A minibinder against xanthine phosphoribosyltransferase

The starting design is an 84-residue minibinder that rests its N-terminus and first two helices against xanthine phosphoribosyltransferase from a Methylocystaceae bacterium. The structures and binding outcomes described here may be plausible, but all are computed and none has been measured.

Target sequence: MKYEMISWARFHQDCRLLAEKLNSLGSFSTLIAVTRGGLAPAAILARELDIRIVETIGIKSYEQETQRGAASVIKGLSGAIATRPVEEILVIDDLADTGTTAQALRRILPGATFVAPYVKPQGACFIDHFIAQFPQDVWIYFPWDTDQDSLYRAPLARKEGAGV

Starting binder sequence: MALKDAIVAYFRKAVREGKPSDEEIIEIIAALIPLVQGEDATEVLKDKEVRERIRKLAADPSLSDEEFLNKLIEYIEYARKQAQ

Predicted structure:
């Protein structure tokens, strides 16, 4: 099994490089993080680009039906951004693997700029700017999912047979 | 262009081009209605007749985008009351 581990240091550096690229391209006033993976890069981008209007969107993709990337919004956008200029909106996720999420979001955020620090080949065409591309068959371990003793640590709230 | 206006324009263009699928209608309208009303529309969008009415409104060449949005909001409110 092929895998890539992303350290916090590398992740921070890559997100700052992404912010530098975006800052050179235009003025962005609204940031939408695709939950949950987009939260970590959003924190860095919001700070570096001095964006104070930060919103989240929660989305679940229907992969079996997804030739067009159909999806279900499980946490929508608020009216606070309804009048924001769409050309000043950034949409951030941590990885575009198959691109299903980005494809669906482009239908509800038409004209926004889609970014991620990382892509795989199938997702790359749905992302306007990224920093690194990994092969499609490589599993990516993000620093919030790993432990110094393992490649993956389950979320603490997930029940595994509680104590007494 | 305001986000709500971009969504309306995108949606109406897609309908006139023989798109979108029923799933895509649910997706787009379920995102748009909370932006402009603050209330969820997901349940009423499960009704096929509701989705077909929305397609007809979007395709109507006599309606401006603003008129379409106003009529869409009115129709969603009506459909929501019928489901209560």
């Amino acid at each position: 099994m092929k895998y890539e581990m992303i350290s916090w240091a590398r992740f921070h550096q890559d997100c700052r490089l992404l912010a530098e690229k975006l800052n050179s391209l235009g003025s962005f006033s609204t940031l939408i993080a695709v939950t949950r993976g987009g939260l970590a890069p959003a924190a860095i981008l919001a700070r570096e680009l001095d964006i104070r209007i930060v919103e989240t969107i929660g989305i679940k993709s229907y992969e079996q039906e997804t030739q067009r990337g159909a999806a279900s919004v499980i946490k929508g956008l608020s009216g606070a951004i309804a009048t924001r200029p769409v050309e000043e909106i950034l949409v951030i996720d941590d990885l575009a693997d198959t691109g299903t999420t980005a494809q669906a979001l482009r239908r509800i955020l038409p004209g926004a700029t889609f970014v991620a620090p990382y892509v795989k080949p199938q997702g790359a065409c749905f992302i306007d700017h990224f920093i690194a591309q990994f092969p499609q068959d490589v599993w990516i371990y993000f620093p919030w999912d790993t432990d110094q003793d393992s490649l993956y640590r389950a979320p603490l709230a997930r029940k595994e047979g509680a104590g007494v | 262009m305001a986000l709500k206006d971009a969504i309306v324009a995108y949606f109406r263009k897609a309908v006139r081009e023989g798109k979108p699928s029923d799933e895509e209608i649910i997706e787009i309208i379920a995102a748009l209605i909370p932006l402009v009303q603050g209330e969820d529309a997901t349940e009423v969008l499960k009704d096929k007749e509701v989705r077909e009415r929305i397609r007809k409104l979007a395709a109507d060449p006599s309606l401006s985008d603003e008129e379409f949005l106003n009529k869409l909001i009115e129709y969603i409110e009506y459909a929501r009351k019928q489901a209560q």

At the binder's N-terminus, Met1 makes backbone hydrogen bonds with target Val86 and Glu87, and Ala2 lies against target Thr83. In helix 1, Leu3 nestles among target Ile81, Ala82, Ile89 and Leu109, while its backbone bonds to those of Ala82 and Arg84. Binder Lys4 also touches and bonds to Ala82. Further along, Ala6 meets target Val86, Ile7 meets Ile108 and Pro110, and Tyr10 covers Arg107 and Pro110.

From binder helix 2, Glu24 and Glu27 form salt bridges with target Arg107, and Ile28 leans on the same arginine. Binder Ala31 touches target Ile108, and Leu35 reaches Leu77 and Ala82. Every swap below is in the binder, and each variant is built on and compared with the running best, initially this design.

Ala2Leu is computed to be unfavorable. The leucine lies against target Thr83, just as the alanine does, and finds no new partner. The contacts do not explain the decline, though a larger nonpolar side chain may have little to gain beside a small polar threonine. Ala2 stays.

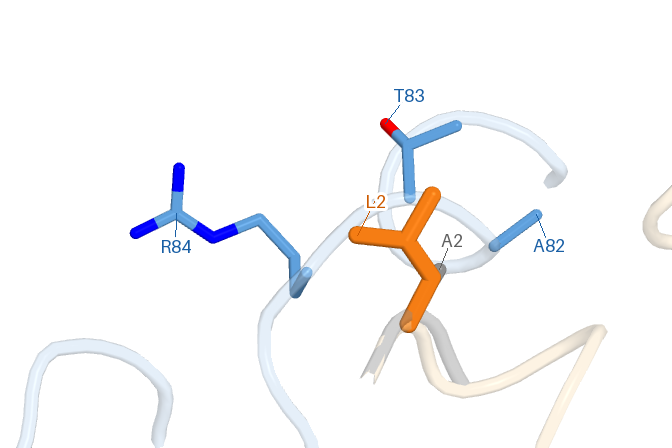
Ala2Leu near target Ala82, Thr83 and Arg84, with the old side chain in gray, the new one in orange and target residues in blue. Only one of the repeated predictions is pictured each time, with dashes for its possible hydrogen bonds; a bond that most other predictions lack is treated as absent in the text.

For Tyr10Glu+Leu35Arg, the computed effect is strongly unfavorable. The variant has no reliable placement on the target, so its contacts cannot be read. In the running best, Tyr10 lays a broad ring against target Arg107 and Pro110, and Leu35 meets the nonpolar Leu77 and Ala82. Charged groups are costly to strip of water and probably suit these surfaces poorly, but either swap could be responsible.

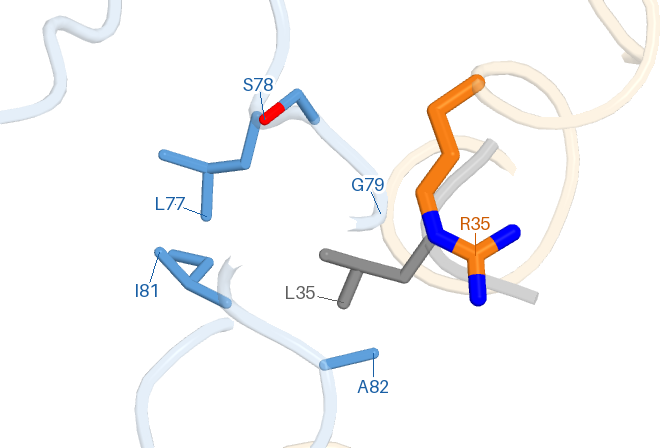
Leu35Arg, with the variant overlaid on the earlier design's pose, near target Leu77, Ile81 and Ala82.

The pair Glu27Lys+Leu35Met is computed to be unfavorable. Met35 keeps the leucine's contacts with target Leu77 and Ala82. Lys27 still touches target Ala71, but the salt bridge to Arg107 is gone and a positive charge replaces a negative one near that arginine. The charge reversal is the likelier cause, although this variant cannot separate the swaps. Neither is kept.

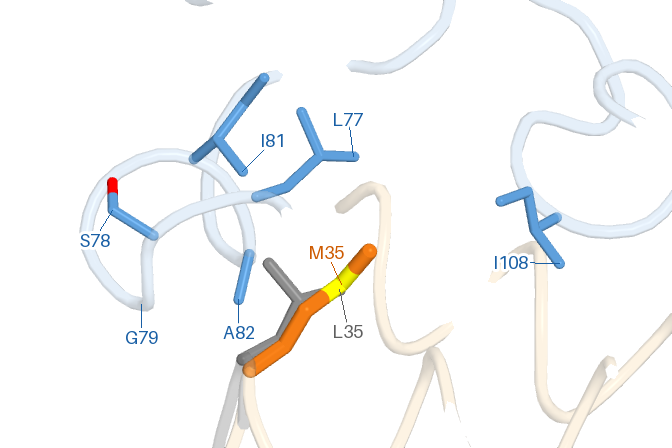
Leu35Met beside target Leu77, Ile81, Ala82 and Ile108.

With Leu3Phe+Tyr10Glu, the result is computed to be strongly unfavorable. Phe3 retains the leucine's partners and backbone bonds and also reaches target Leu77. Elsewhere, however, binder Ile7 loses target Ile108 and binder Leu35 loses Ala82, as though the ring crowds its neighbors off the surface. Glu10 touches target Pro110 but no longer Arg107. An acid placed near an arginine does not necessarily pair with it.

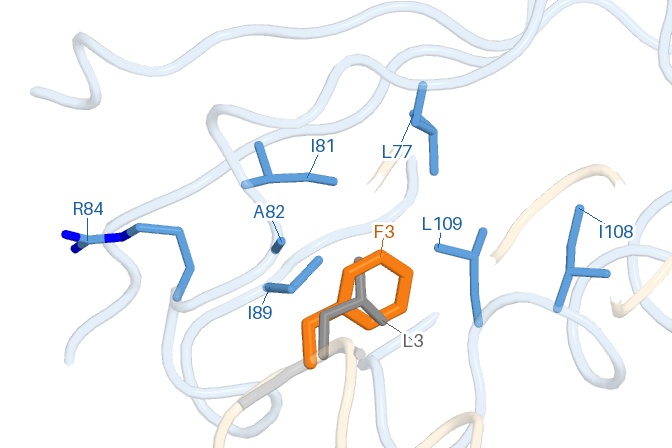
Leu3Phe among target Leu77, Ile81, Ala82, Ile89 and Leu109.

Leu3Phe+Asp60Asn is computed to be strongly unfavorable too. Binder position 60 lies in a loop and has no lasting contact with the target as either residue. Phe3 again adds target Leu77, and binder Ile7 again loses Ile108. The repeated pattern points toward the phenylalanine, though it is never tested alone. A rigid ring can touch more of a hydrophobic patch while spoiling the fit around it.

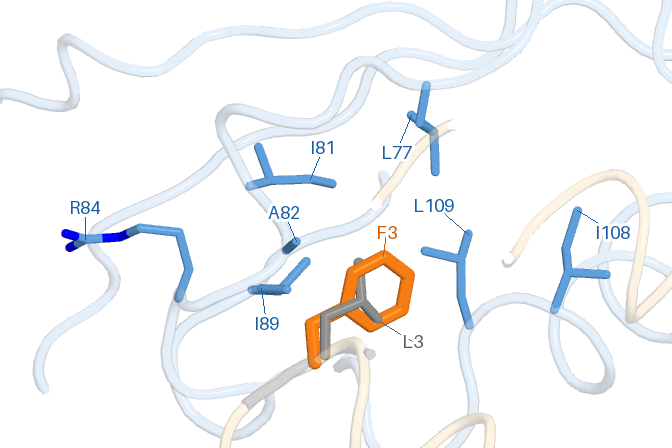
Leu3Phe with target Leu77, Ile81, Ala82, Ile108 and Leu109 around it.

Glu24Gln+Leu35Ile is computed to be roughly neutral, which leaves the running best in place. Ile35 meets target Leu77 and Ala82 as leucine does. Gln24 gives up the salt bridge to target Arg107 but still lies against that side chain. Unless the swaps offset each other, the charge at position 24 seems dispensable, perhaps because binder Glu27 still pairs with the arginine.

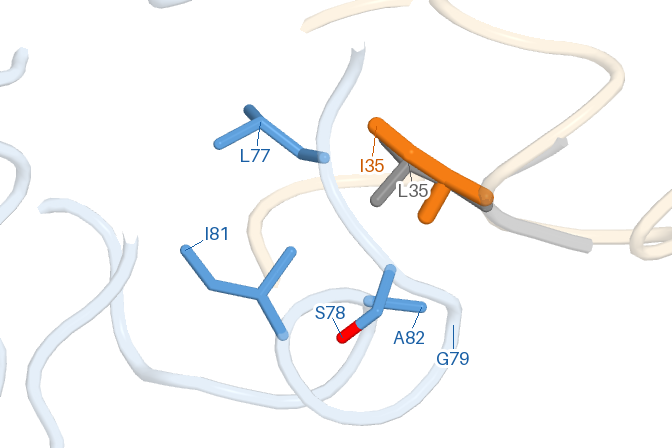
Leu35Ile next to target Leu77, Ile81 and Ala82.

An unfavorable result is computed for Ala2Gln+Ile28Phe. Gln2 touches only target Thr83, so a larger residue again adds no partner there. Phe28 fails to keep the isoleucine's contact with target Arg107, although binder Glu27 picks up Ile108. The ring may be the wrong shape to lie along the arginine, but position 2 could equally account for the decline.

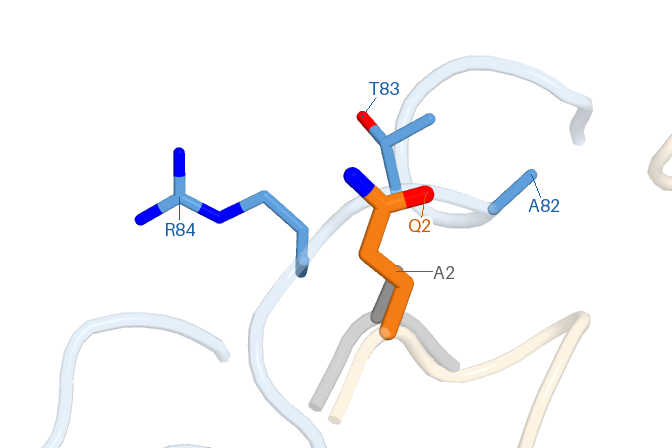
Ala2Gln alongside target Ala82, Thr83 and Arg84.

Ala6Asn+Leu35Lys is computed to be highly unfavorable, and the model cannot settle on a bound arrangement. The original Ala6 presents a methyl group to target Val86, while Leu35 covers Leu77 and Ala82. Both swaps bring polar groups to nonpolar contacts. The outcome echoes the variant with arginine at 35 and suggests that positive charge is unwelcome there, although both variants carry a second swap.

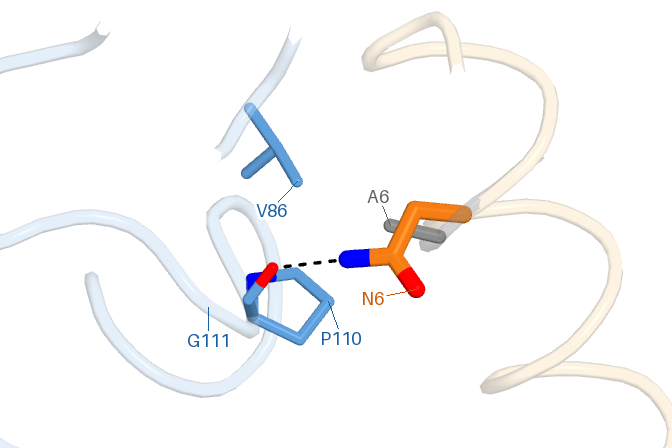
Ala6Asn near target Val86, Pro110 and Gly111.

For Met1His+Ile33Leu, the outcome is computed to be strongly unfavorable, with no dependable bound structure. The earlier contacts offer little explanation. Met1 bonds to target Val86 and Glu87 through its backbone, which histidine could in principle also do, and Ile33 has no steady target contact. An effect on the binder's own fold or on the shape of its N-terminus is possible.

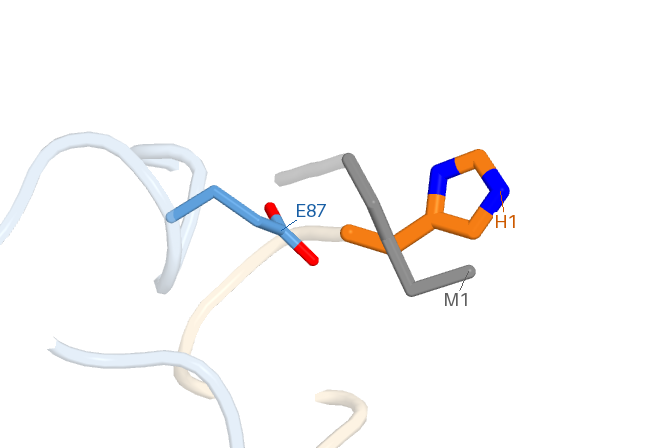
Met1His beside target Glu87.

Ile7Thr+Leu35Met is computed to make essentially no difference, and neither swap is carried forward. Thr7 gives up the isoleucine's packing against target Ile108 and Pro110 but donates a hydrogen bond to the Ile108 backbone, apparently an even trade. Met35 again keeps target Leu77 and Ala82. Its apparent tolerance here strengthens the suspicion that Glu27Lys caused the earlier decline.

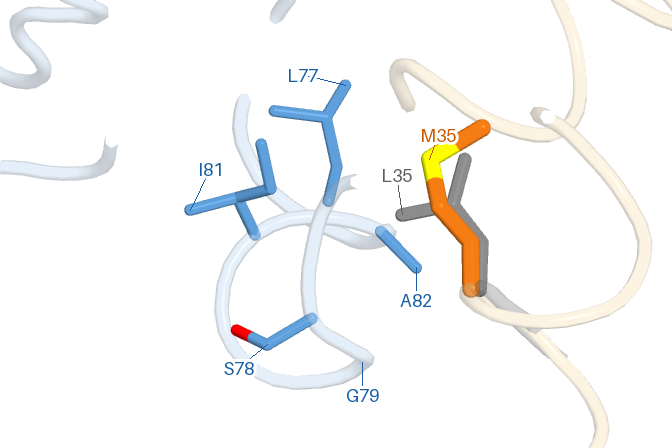
Leu35Met close to target Leu77, Ile81 and Ala82.

Together, Leu3Lys+Ile7Leu are computed to be strongly unfavorable. No trustworthy complex emerges. Leu3 normally sits among the nonpolar target residues Ile81, Ala82, Ile89 and Leu109, where a lysine's charge would probably go unsatisfied. Leucine in place of Ile7, next to target Ile108 and Pro110, is chemically much milder, so the lysine is the more plausible cause.

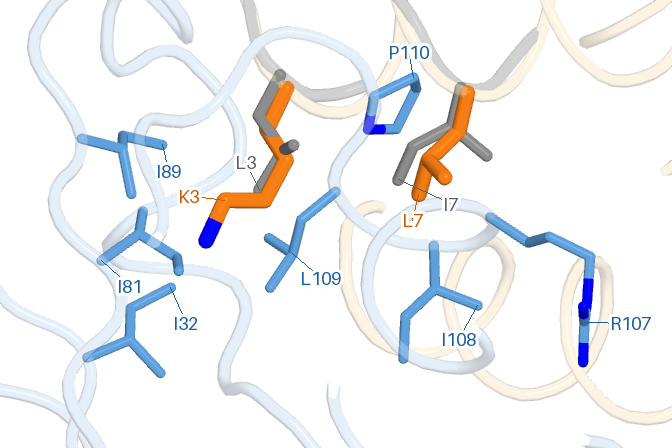
Leu3Lys+Ile7Leu, with the variant overlaid on the earlier design's pose, among target Ile81, Ile89, Ile108, Leu109 and Pro110.

Lys4Leu+Ile7Gln is computed to be favorable and becomes the running best. Leu4 keeps the backbone bond and the packing with target Ala82, now with an uncharged side chain. Gln7 exchanges packing on target Ile108 for a hydrogen bond to its backbone, much as threonine does, but it also retains Pro110. Binder Leu3 gains target Val86. Glutamine's length may let it supply both a polar bond and a packing surface, but the credit belongs to the pair.

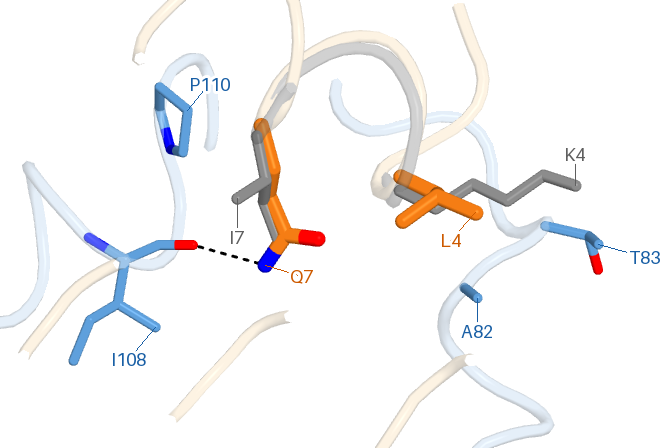
Lys4Leu+Ile7Gln with target Ala82, Thr83, Ile108 and Pro110.

On that background, Pro34Gln is computed to be favorable, and it too is carried forward. Pro34 has no steady target contact, and Gln34 only grazes target Leu77. Meanwhile binder Leu3 loses target Val86 and binder Leu35 loses Leu77, so the contacts hardly explain the gain. Proline lacks the backbone NH that helical hydrogen bonding needs, and replacing it may let helix 2 take a more regular shape.

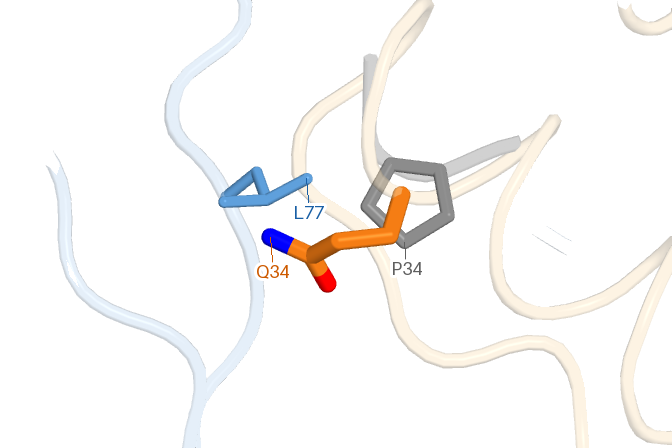
Pro34Gln next to target Leu77.

The swap Glu24Asp is computed to be unfavorable. Asp24 keeps both the packing and the salt bridge with target Arg107, so no lost contact accounts for this. Aspartate is one methylene shorter and less at home in a helix, and it may reach the arginine with poorer geometry. Since the variant with glutamine holds level, length or helix preference seems to matter more here than charge. Glu24 stays.

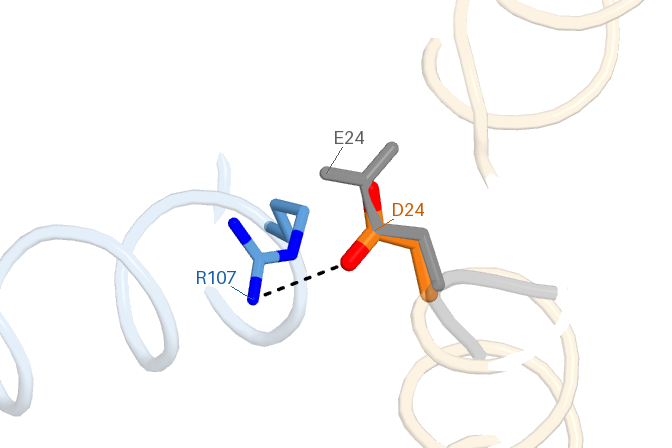
Glu24Asp beside target Arg107.

A strongly unfavorable outcome is computed for Ala2Ile+Tyr10Arg, whose position on the target is too uncertain to interpret. Arg10 replaces the ring lying against target Arg107 and Pro110 with a positive charge that could repel Arg107. Ile2 adds bulk beside target Thr83, where leucine alone is already computed to be unfavorable. Both may contribute, and both are dropped.

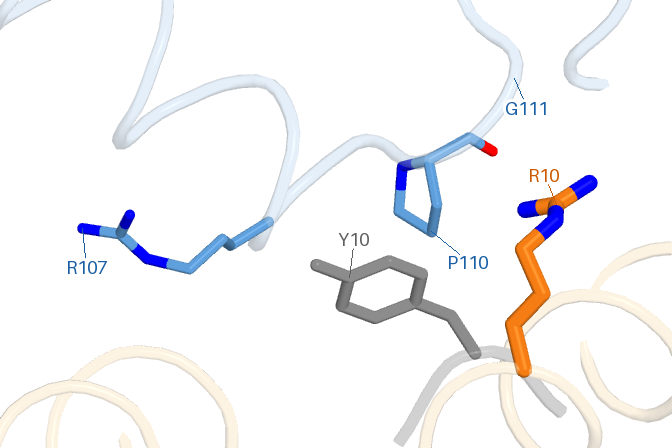
Tyr10Arg, with the variant overlaid on the earlier design's pose, near target Arg107, Pro110 and Gly111.

Ile28Met+Gln37Met is computed to be favorable and takes over as the running best. Met28 preserves the contact with target Arg107 that phenylalanine loses, perhaps because a flexible, unbranched chain can follow the arginine's shape. Position 37 has no steady target contact before or after. Binder Glu27 gains target Ile108, and binder Gln34 now hydrogen bonds to the Leu77 backbone. Helix 2 may be better seated, but neither methionine can be credited alone.

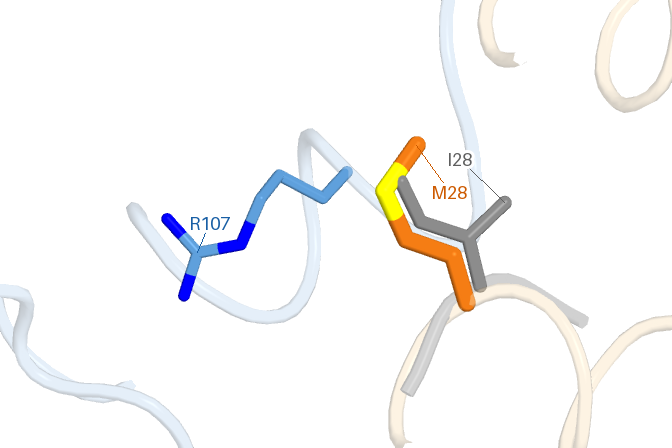
Ile28Met alongside target Arg107.

The best design overall therefore carries Lys4Leu+Ile7Gln+Ile28Met+Pro34Gln+Gln37Met. It is computed to be far more favorable than the start, and its interface is modelled with confidence. In that model, binder Glu27 keeps its salt bridge, touches target Ala104 and Ile108, and bonds to the Ala71 backbone, while binder Gln34 also rests against target Gly76.

Final binder sequence: MALLDAQVAYFRKAVREGKPSDEEIIEMIAALIQLVMGEDATEVLKDKEVRERIRKLAADPSLSDEEFLNKLIEYIEYARKQAQ

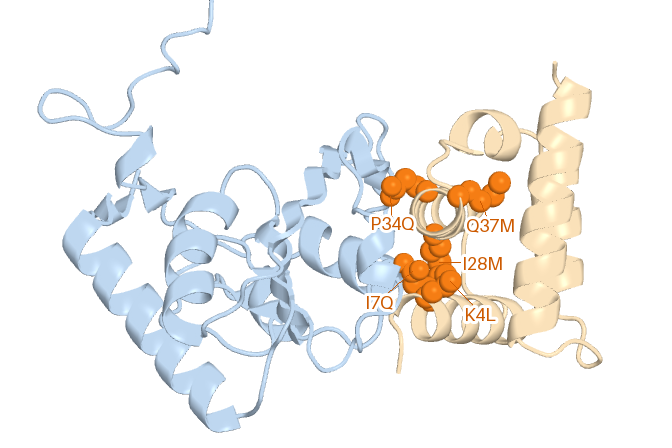
The whole final complex, with the target in pale blue, the binder in pale orange and side chains that differ from the start as orange spheres.

For this target, the predictions favor a binder anchored by Leu3 among target Ile81, Ala82, Ile89 and Leu109, with backbone hydrogen bonds from binder positions 1, 3 and 4. They favor keeping Met1, small alanines at 2 and 6, and an uncharged aliphatic side chain at 35. Around target Arg107, they favor Tyr10, an acid at 27, a residue of glutamate's length at 24 and a flexible nonpolar one at 28. Glutamines at 7 and 34 suit the available backbone of target Ile108 and Leu77, with Leu4 and Met37 supported only as members of pairs.

The predictions argue against leucine at binder position 2, aspartate at 24 and proline at 34. With less certainty, because the evidence comes from paired swaps, they also argue against phenylalanine at 3 or 28, asparagine at 6, any charge at 10, and positive charge at 3, 27 or 35.